Designing an antibody against cytochrome c oxidase subunit 6B1

A surface carrying several carboxylates poses a chemical problem: a binder that covers them must make up for the water it displaces. This site on bovine cytochrome c oxidase subunit 6B1 combines an acidic helix, neighbouring helices of mixed charge, and a glycine-containing loop that offers backbone groups.

The target sequence is: AEDIQAKIKNYQTAPFDSRFPNQNQTRNCWQNYLDFHRCEKAMTAKGGDVSVCEWYRRVYKSLCPISWVSTWDDRRAEGTFPGKI

The starting antibody Fv is: VH: QVQLVQSGAEVKKPGASVKVSCKASGYSLTTSVLHWVRQAPGQGLEWMGRIFFYDGRTKYAPRLQDRVTMTRDTSTSTVYMELSSLRSEDTAVYYCARDLYGAIGYWGQGTTVTVSS VL: DVVMTQSPLSLPVTLGQPASISCKSSQSVLNSAGENMLNWFQQRPGQSPRRLIYEASNRDSGVPDRFSGSGSGTDFTLKISRVEAEDVGVYYCMQQFGPLPTFGQGTRLEIK

In silico complex, binder last:
């Protein structure tokens, strides 16, 4: 088997490489980004403690390429984000 | 509770620059989108631009992009808006505002900038 | 640029009576997720704006339930079921769909 874990590690620090897609890391990145913003919305709406959402933020900052986060942040600010929050 | 506290009123002459600060309290600022919106006396609201606190990336209104600069200081949880080459038409109250649920939601108290010759 | 047009621009209302403010956008503000990127703000005299409604119909925390928003696409309405003295101020709609947020020109609500 190929060294999939080495490819995953390199992917997390570099632009997307379609030759070796990492569905587990990509899905974990995406899901934690969503979960953070959904958690923040829910906690803010009920006057709750937003700090409980911090785990999701730390995870997606660790897993997601900076360029993906930048794109998703732009889309959220412009109302064109593909995920439902 | 999140608060946005802005710097005090400014009086400037035409041709000068002004730099307004907006200090946030609240742990979520690191992922926040901060906006600047101005309101001339007796007029409506005009969006000037936004900055992502996380990485400092900005987007400016086309009418202002040659004269406006937005920056942030992560160590003090502060964003800045600088407007150069001031004219009398720049007299306004300048607001910072933070996104909430994908859109402008919390507003600072405003900073009055008066440009008079 | 997306032009936001409010009507009326001036709205005198008797205390306790309903009020309705229209906002029309020059382009649809409905995104692919089915969300209307339309917000309503209240600015009381001498104060900063305060958001009342996001995504056309959702009230922010702490906003009285006499405020409601409706509409989709290009046509939106803010309603106040029973106007109170504290509701005096200017009301703005704003779209935040795409790269340039734009505001309506404002509707001044006054007690007559």
């Amino acid at each position: 088997a190929e060294d999939i874990q080495a490819k995953i590690k390199n992917y997390q620090t570099a632009p997307f490489d379609s030759r070796f897609p990492n569905q587990n890391q990509t899905r974990n990145c995406w899901q934690n980004y969503l979960d953070f913003h959904r958690c923040e919305k829910a906690m803010t709406a009920k006057g709750g403690d937003v700090s409980v959402c911090e785990w999701y933020r730390r995870v997606y900052k660790s897993l997601c390429p900076i360029s993906w986060v930048s794109t998703w942040d732009d889309r959220r600010a412009e109302g064109t984000f593909p995920g439902k929050i | 509770q999140v608060q946005l506290v802005q710097s005090g009123a400014e009086v400037k002459k035409p041709g000068a620059s002004v730099k307004v600060s907006c200090k946030a309290s609240g742990y979520s600022l690191t992922t926040s989108v901060l906006h600047w919106v101005r309101q001339a006396p007796g007029q409506g609201l005009e969006w000037m631009g936004r900055i992502f606190f996380y990485d400092g990336r900005t987007k400016y209104a086309p009418r202002l992009q040659d004269r406006v600069t937005m920056t942030r200081d992560t160590s003090t949880s502060t964003v800045y808006m600088e407007l150069s080459s001031l004219r009398s038409e720049d007299t306004a109250v300048y607001y910072c505002a933070r996104d909430l649920y994908g859109a402008i939601g919390y507003w600072g108290q405003g900073t009055t900038v008066t440009v008079s010759s | 640029d997306v032009v936001m047009t409010q009507s009326p621009l001036s709205l005198p209302v008797t205390l306790g009576q309903p009020a309705s403010i229209s906002c029309k956008s020059s382009q649809s503000v409905l995104n692919s997720a089915g969300e209307n990127m339309l917000n309503w703000f209240q600015q009381r005299p001498g104060q900063s704006p305060r958001r009342l409604i996001y995504e056309a119909s959702n009230r922010d925390s702490g906003v009285p339930d006499r405020f409601s928003g409706s509409g989709s696409g290009t046509d939106f309405t803010l309603k106040i079921s029973r106007v109170e003295a504290e509701d005096v101020g200017v009301y703005y709609c704003m779209q935040q769909f795409g790269p340039l947020p734009t505001f309506g020109q404002g509707t001044r609500l006054e007690i007559k």

Residues are numbered sequentially along each chain. All structures and outcomes here are computed predictions, untested by experiment.

In the starting model, heavy Arg50, Arg57 and Lys59 form salt bridges with the acidic helix at target Asp74 and Glu78. The light chain hydrogen-bonds to the backbone of target Ala77 through Gly79. Each trial modifies the running best and is compared with it.

Trial 1 makes heavy T31W in CDR-H1, and probably scores below the starting design. Threonine rests against target Phe36 and Arg57, whereas tryptophan lies against target Arg57 and Lys61. New contacts appear elsewhere, but heavy Lys59 loses its salt bridge to target Glu78. The bulky indole may shift how the antibody sits, and threonine stays.

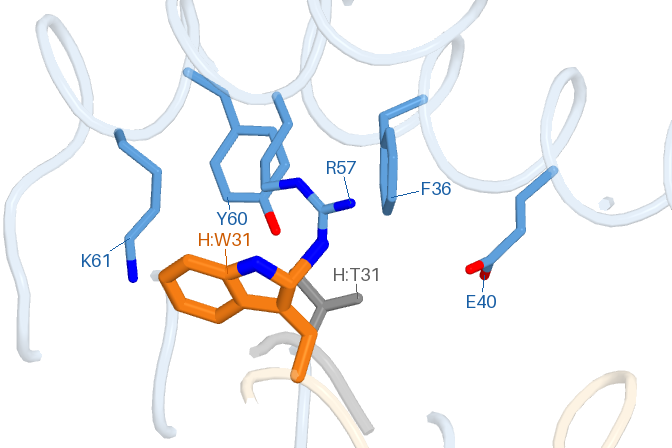
Heavy T31W is shown near target Phe36, Arg57 and Lys61, with the old side chain gray, the new one orange and target residues blue. Here and below, any dashes link polar atoms that lie close in one sampled model; the description keeps to bonds found in a majority of the models.

Trial 2, heavy F52Y in CDR-H2, is predicted to bind worse. Phenylalanine lies across target Asp73, Asp74 and Ala77. Tyrosine adds hydrogen bonds to target Asp74 and the Asp73 backbone, but leaves Ala77. Those bonds may not repay the cost of accommodating and desolvating a hydroxyl so close to the helix. The mutation is dropped.

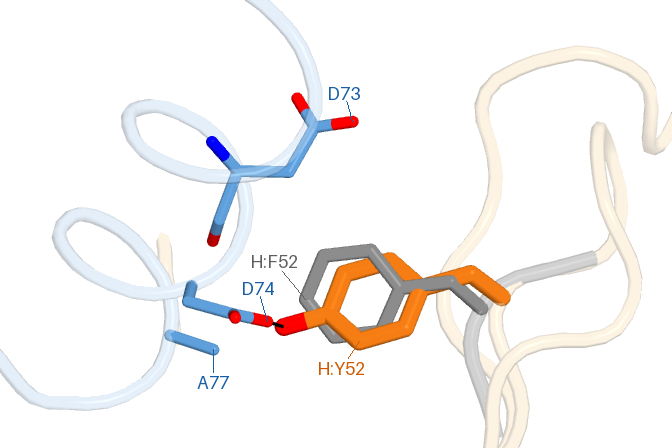
Heavy F52Y is shown beside target Asp73, Asp74 and Ala77.

Trial 3 introduces light A33E in CDR-L1, and predicted affinity is higher. Alanine only grazes target Lys84, while glutamate lies against target Pro82 and Gly83. It forms no salt bridge, so a better fit to the loop is a likelier explanation than charge pairing. This design becomes the running best.

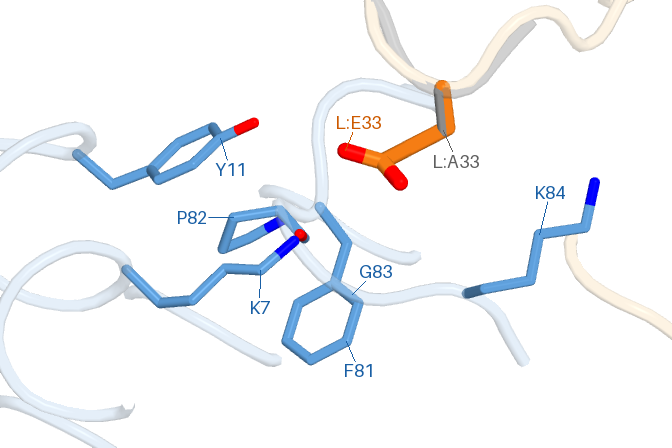
Light A33E is shown with target Pro82, Gly83 and Lys84.

Trial 4 combines heavy F52H + light M37R + light P99G and scores slightly above the running best. Histidine keeps phenylalanine's contacts with target Asp73 and Asp74 and adds a hydrogen bond to Asp74 from a smaller ring. In CDR-L1, arginine touches target Gly79 as methionine did, and in CDR-L3, glycine, like proline, scarcely reaches target Glu78. The histidine's bond is a plausible contributor, but the three effects cannot be separated. All three mutations are carried forward.

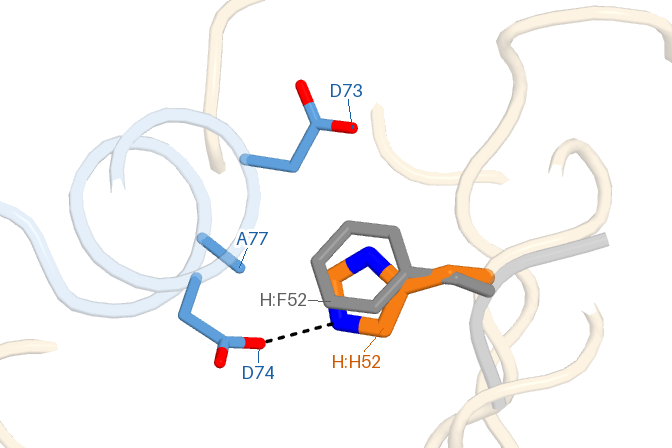
Heavy F52H is shown against target Asp73, Asp74 and Ala77.

Trial 5, light G99Y, leaves predicted affinity about the same. Despite its size, tyrosine only brushes target Glu78, as glycine does, and the contacts gained elsewhere bring no evident benefit. This side chain seems to matter little to the interface, and glycine is retained.

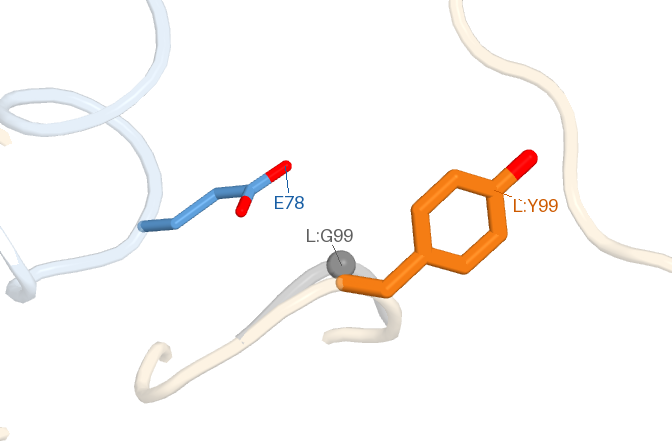
Light G99Y is shown with target Glu78.

Trial 6 makes heavy D99S in CDR-H3 and is slightly superior by the score. Aspartate makes marginal contact with target Ala77, and serine has no persistent partner on the target, so contacts do not explain the gain. Removing a negative charge near an acidic helix may help. Serine joins the running best.

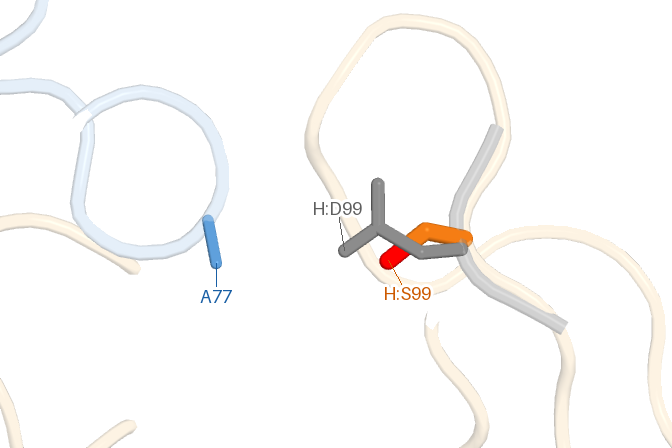
Heavy D99S is shown with target Ala77.

Trial 7, heavy H52Y, is expected to reduce affinity greatly. Both rings touch target Asp73 and hydrogen-bond to Asp74, and tyrosine also bonds to the backbone of both residues. However, heavy Arg50 loses its salt bridge to target Asp74 and its packing against Glu78. The longer side chain may crowd its neighbours, which would show why extra hydrogen bonds need not mean a better interface. Histidine stays.

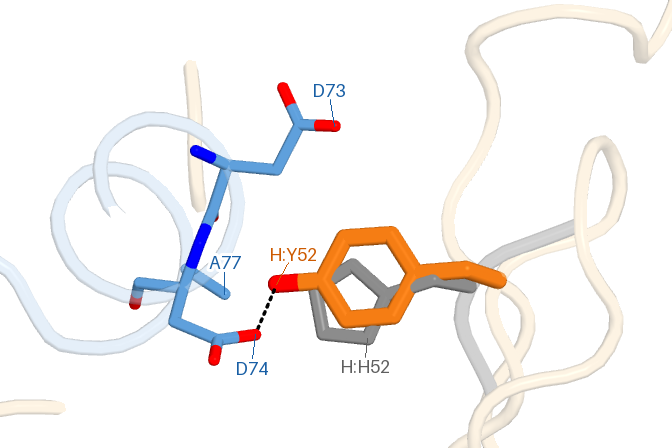
Heavy H52Y is shown beside target Asp73, Asp74 and Ala77.

With heavy H52R, trial 8 has lower predicted affinity. Arginine turns histidine's hydrogen bond with target Asp74 into a salt bridge and reaches target Ser70. Meanwhile, heavy Thr31 loses contact with target Phe36 and Glu40. Heavy Arg50 and Arg57 already pair with target Asp74, so a third long cation may bring more crowding than attraction. The mutation is not kept.

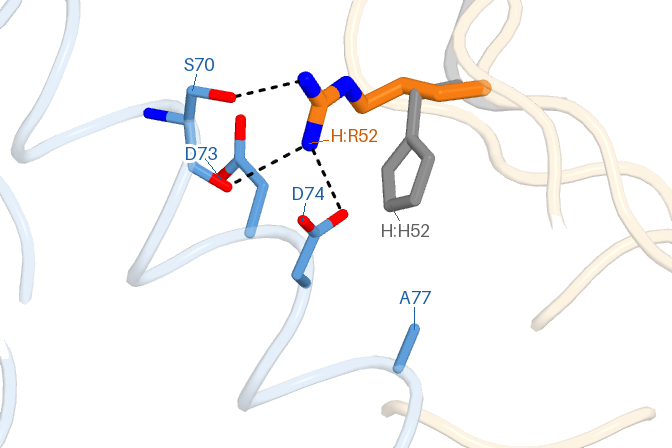
Heavy H52R is shown with target Ser70, Asp73, Asp74 and Ala77.

Trial 9 makes heavy R57N in CDR-H2 and scores far below the running best. Arginine packs against and hydrogen-bonds to target Ser70 while forming a salt bridge with Asp74. The shorter, neutral asparagine gives up all of this and hardly reaches the aspartate. Both length and charge appear to matter here, and arginine remains.

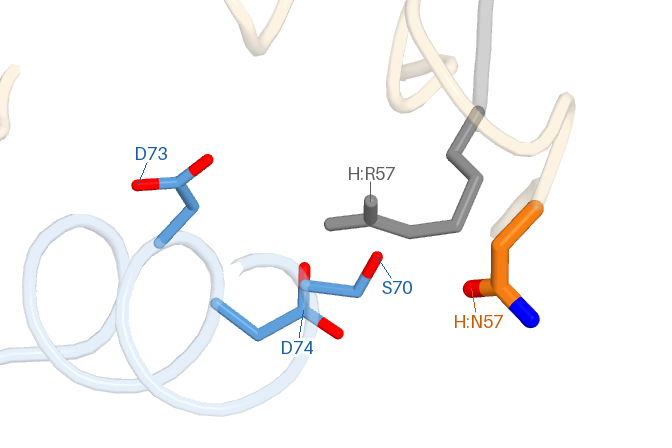
Heavy R57N is shown near target Ser70, Asp73 and Asp74.

Trial 10, heavy H52Y + light E33A + light F97L, is predicted to bind far worse. Tyrosine again adds bonds to the helix backbone while heavy Arg50 loses its salt bridge to target Asp74. Light Ala33 keeps contact with target Pro82 but loses Gly83, and in CDR-L3, leucine covers target Gly79 and Thr80 as phenylalanine does. Heavy H52Y alone causes a large drop, so little can be inferred about the other two. None is adopted.

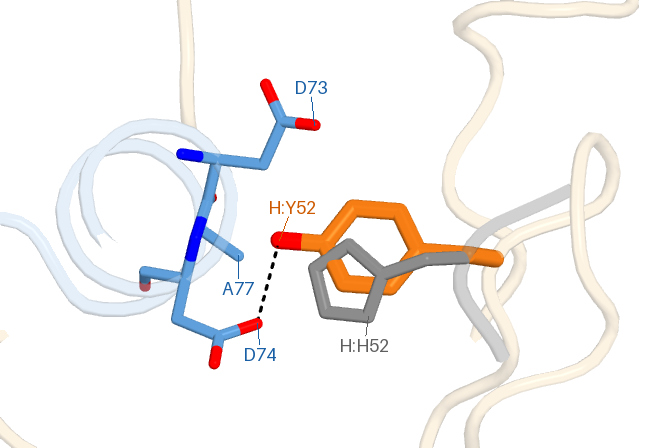
Heavy H52Y is shown against target Asp73, Asp74 and Ala77.

Trial 11 introduces light E33G and scores about level with the running best. Glutamate's contacts with target Pro82 and Gly83 vanish, and glycine makes no lasting ones, although the heavy chain gains some. This qualifies trial 3, because the glutamate side chain appears dispensable. Glycine's flexibility may compensate in a way that alanine cannot. Glutamate is retained.

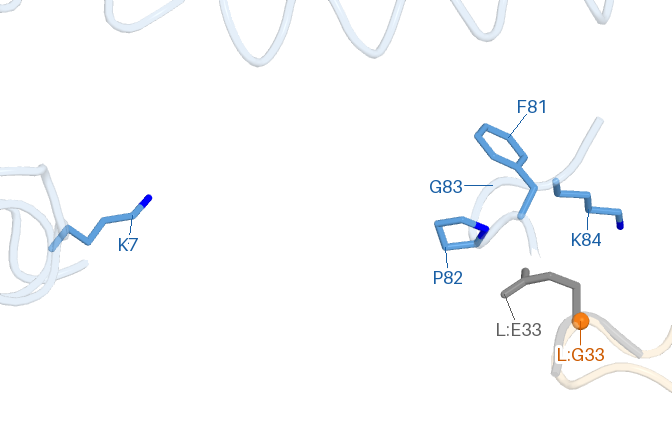
Light E33G is shown with target Pro82, Gly83 and Lys84.

Trial 12, light F97Y, is expected to enhance affinity. Both rings lie against target Gly79 and Thr80, so the contacts offer no explanation. The hydroxyl may simply suit the polar surroundings of this loop better than a bare ring edge. The design becomes the running best.

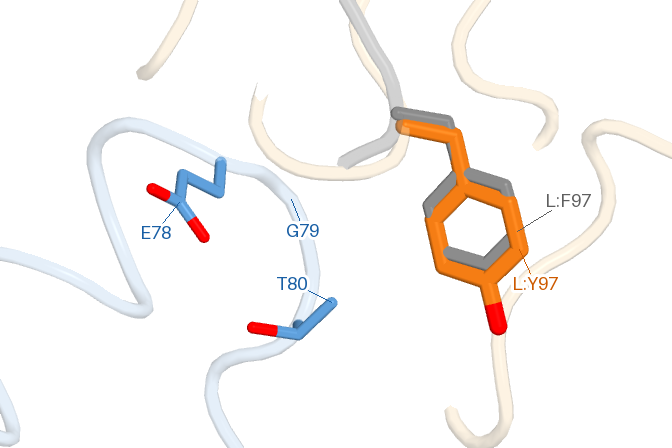
Light F97Y is shown beside target Glu78, Gly79 and Thr80.

Trial 13 applies light E33A + R37M + Y97F and is inferior by the score. Glutamate lies against target Pro82 and Gly83, with its backbone bonded to Lys84, whereas alanine only skims Phe81 and Pro82. The other two positions keep their contacts. The decline agrees with trials 3 and 12, but does not isolate any role for light Arg37. The running best stands.

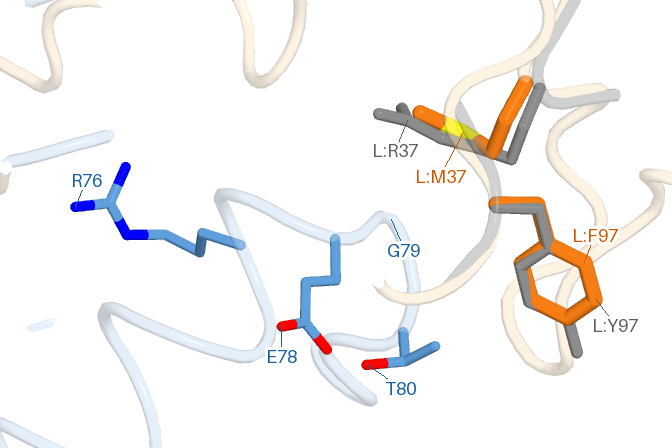
Light Y97F and R37M are shown with target Arg76, Glu78, Gly79 and Thr80.

Trial 14 combines heavy H52Y + light R37M + light Y97L, and predicted affinity is far lower. Heavy Tyr52 adds its bonds to the backbone of target Asp73 and Asp74, while heavy Arg50 stops packing against target Glu78. Methionine keeps arginine's contact with target Gly79, but leucine loses the ring's contact with Thr80. Heavy H52Y could account for the drop, though the light mutations may contribute. All three are discarded.

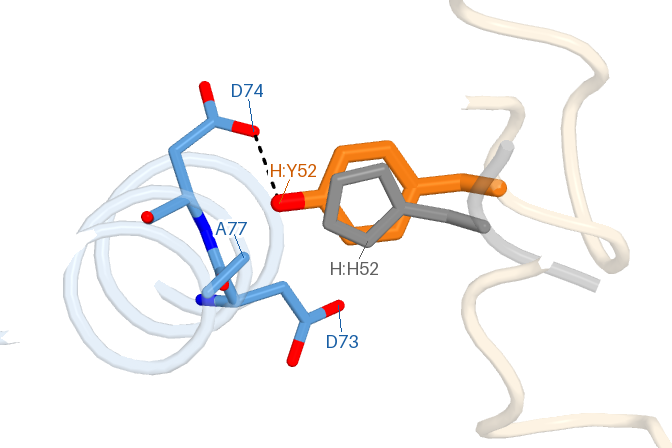
Heavy H52Y is shown near target Asp73, Asp74 and Ala77.

The overall best design comes from trial 12 and carries heavy F52H + D99S with light A33E + M37R + F97Y + P99G. It is predicted to bind far better than the start, with moderate confidence in the modelled interface.

Its sequence is: VH: QVQLVQSGAEVKKPGASVKVSCKASGYSLTTSVLHWVRQAPGQGLEWMGRIHFYDGRTKYAPRLQDRVTMTRDTSTSTVYMELSSLRSEDTAVYYCARSLYGAIGYWGQGTTVTVSS VL: DVVMTQSPLSLPVTLGQPASISCKSSQSVLNSEGENRLNWFQQRPGQSPRRLIYEASNRDSGVPDRFSGSGSGTDFTLKISRVEAEDVGVYYCMQQYGGLPTFGQGTRLEIK

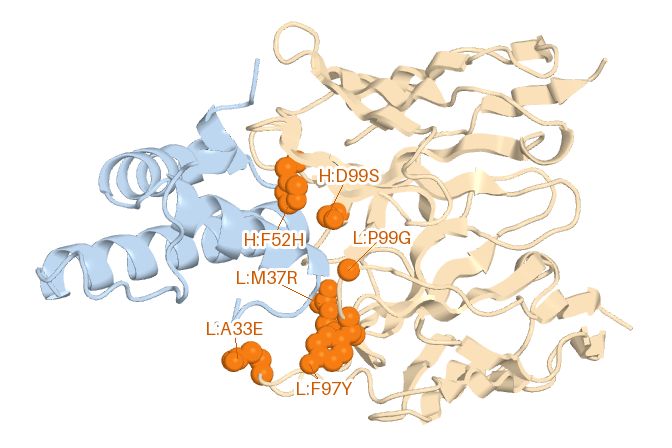
The final complex is shown with the target pale blue, the binder pale orange and the side chains that differ from the start as orange spheres.

Against this target, the predictions favor positive side chains along the acidic helix. Heavy Arg50, Arg57 and Lys59 supply the salt bridges to target Asp74 and Glu78, although only heavy Arg57 is tested by mutation. Beside them, heavy position 52 prefers a compact ring such as histidine, and heavy position 99 does slightly better with serine than aspartate. Along the target loop, light Asn31, Gln96 and Gly98 hold the backbone, and light position 97 favors tyrosine. Light position 33 accepts glutamate or glycine, and light position 99 accepts glycine or tyrosine. The predictions argue against tyrosine or arginine at heavy 52, a short neutral replacement such as asparagine at heavy 57, alanine at light 33 and, less certainly, tryptophan at heavy 31.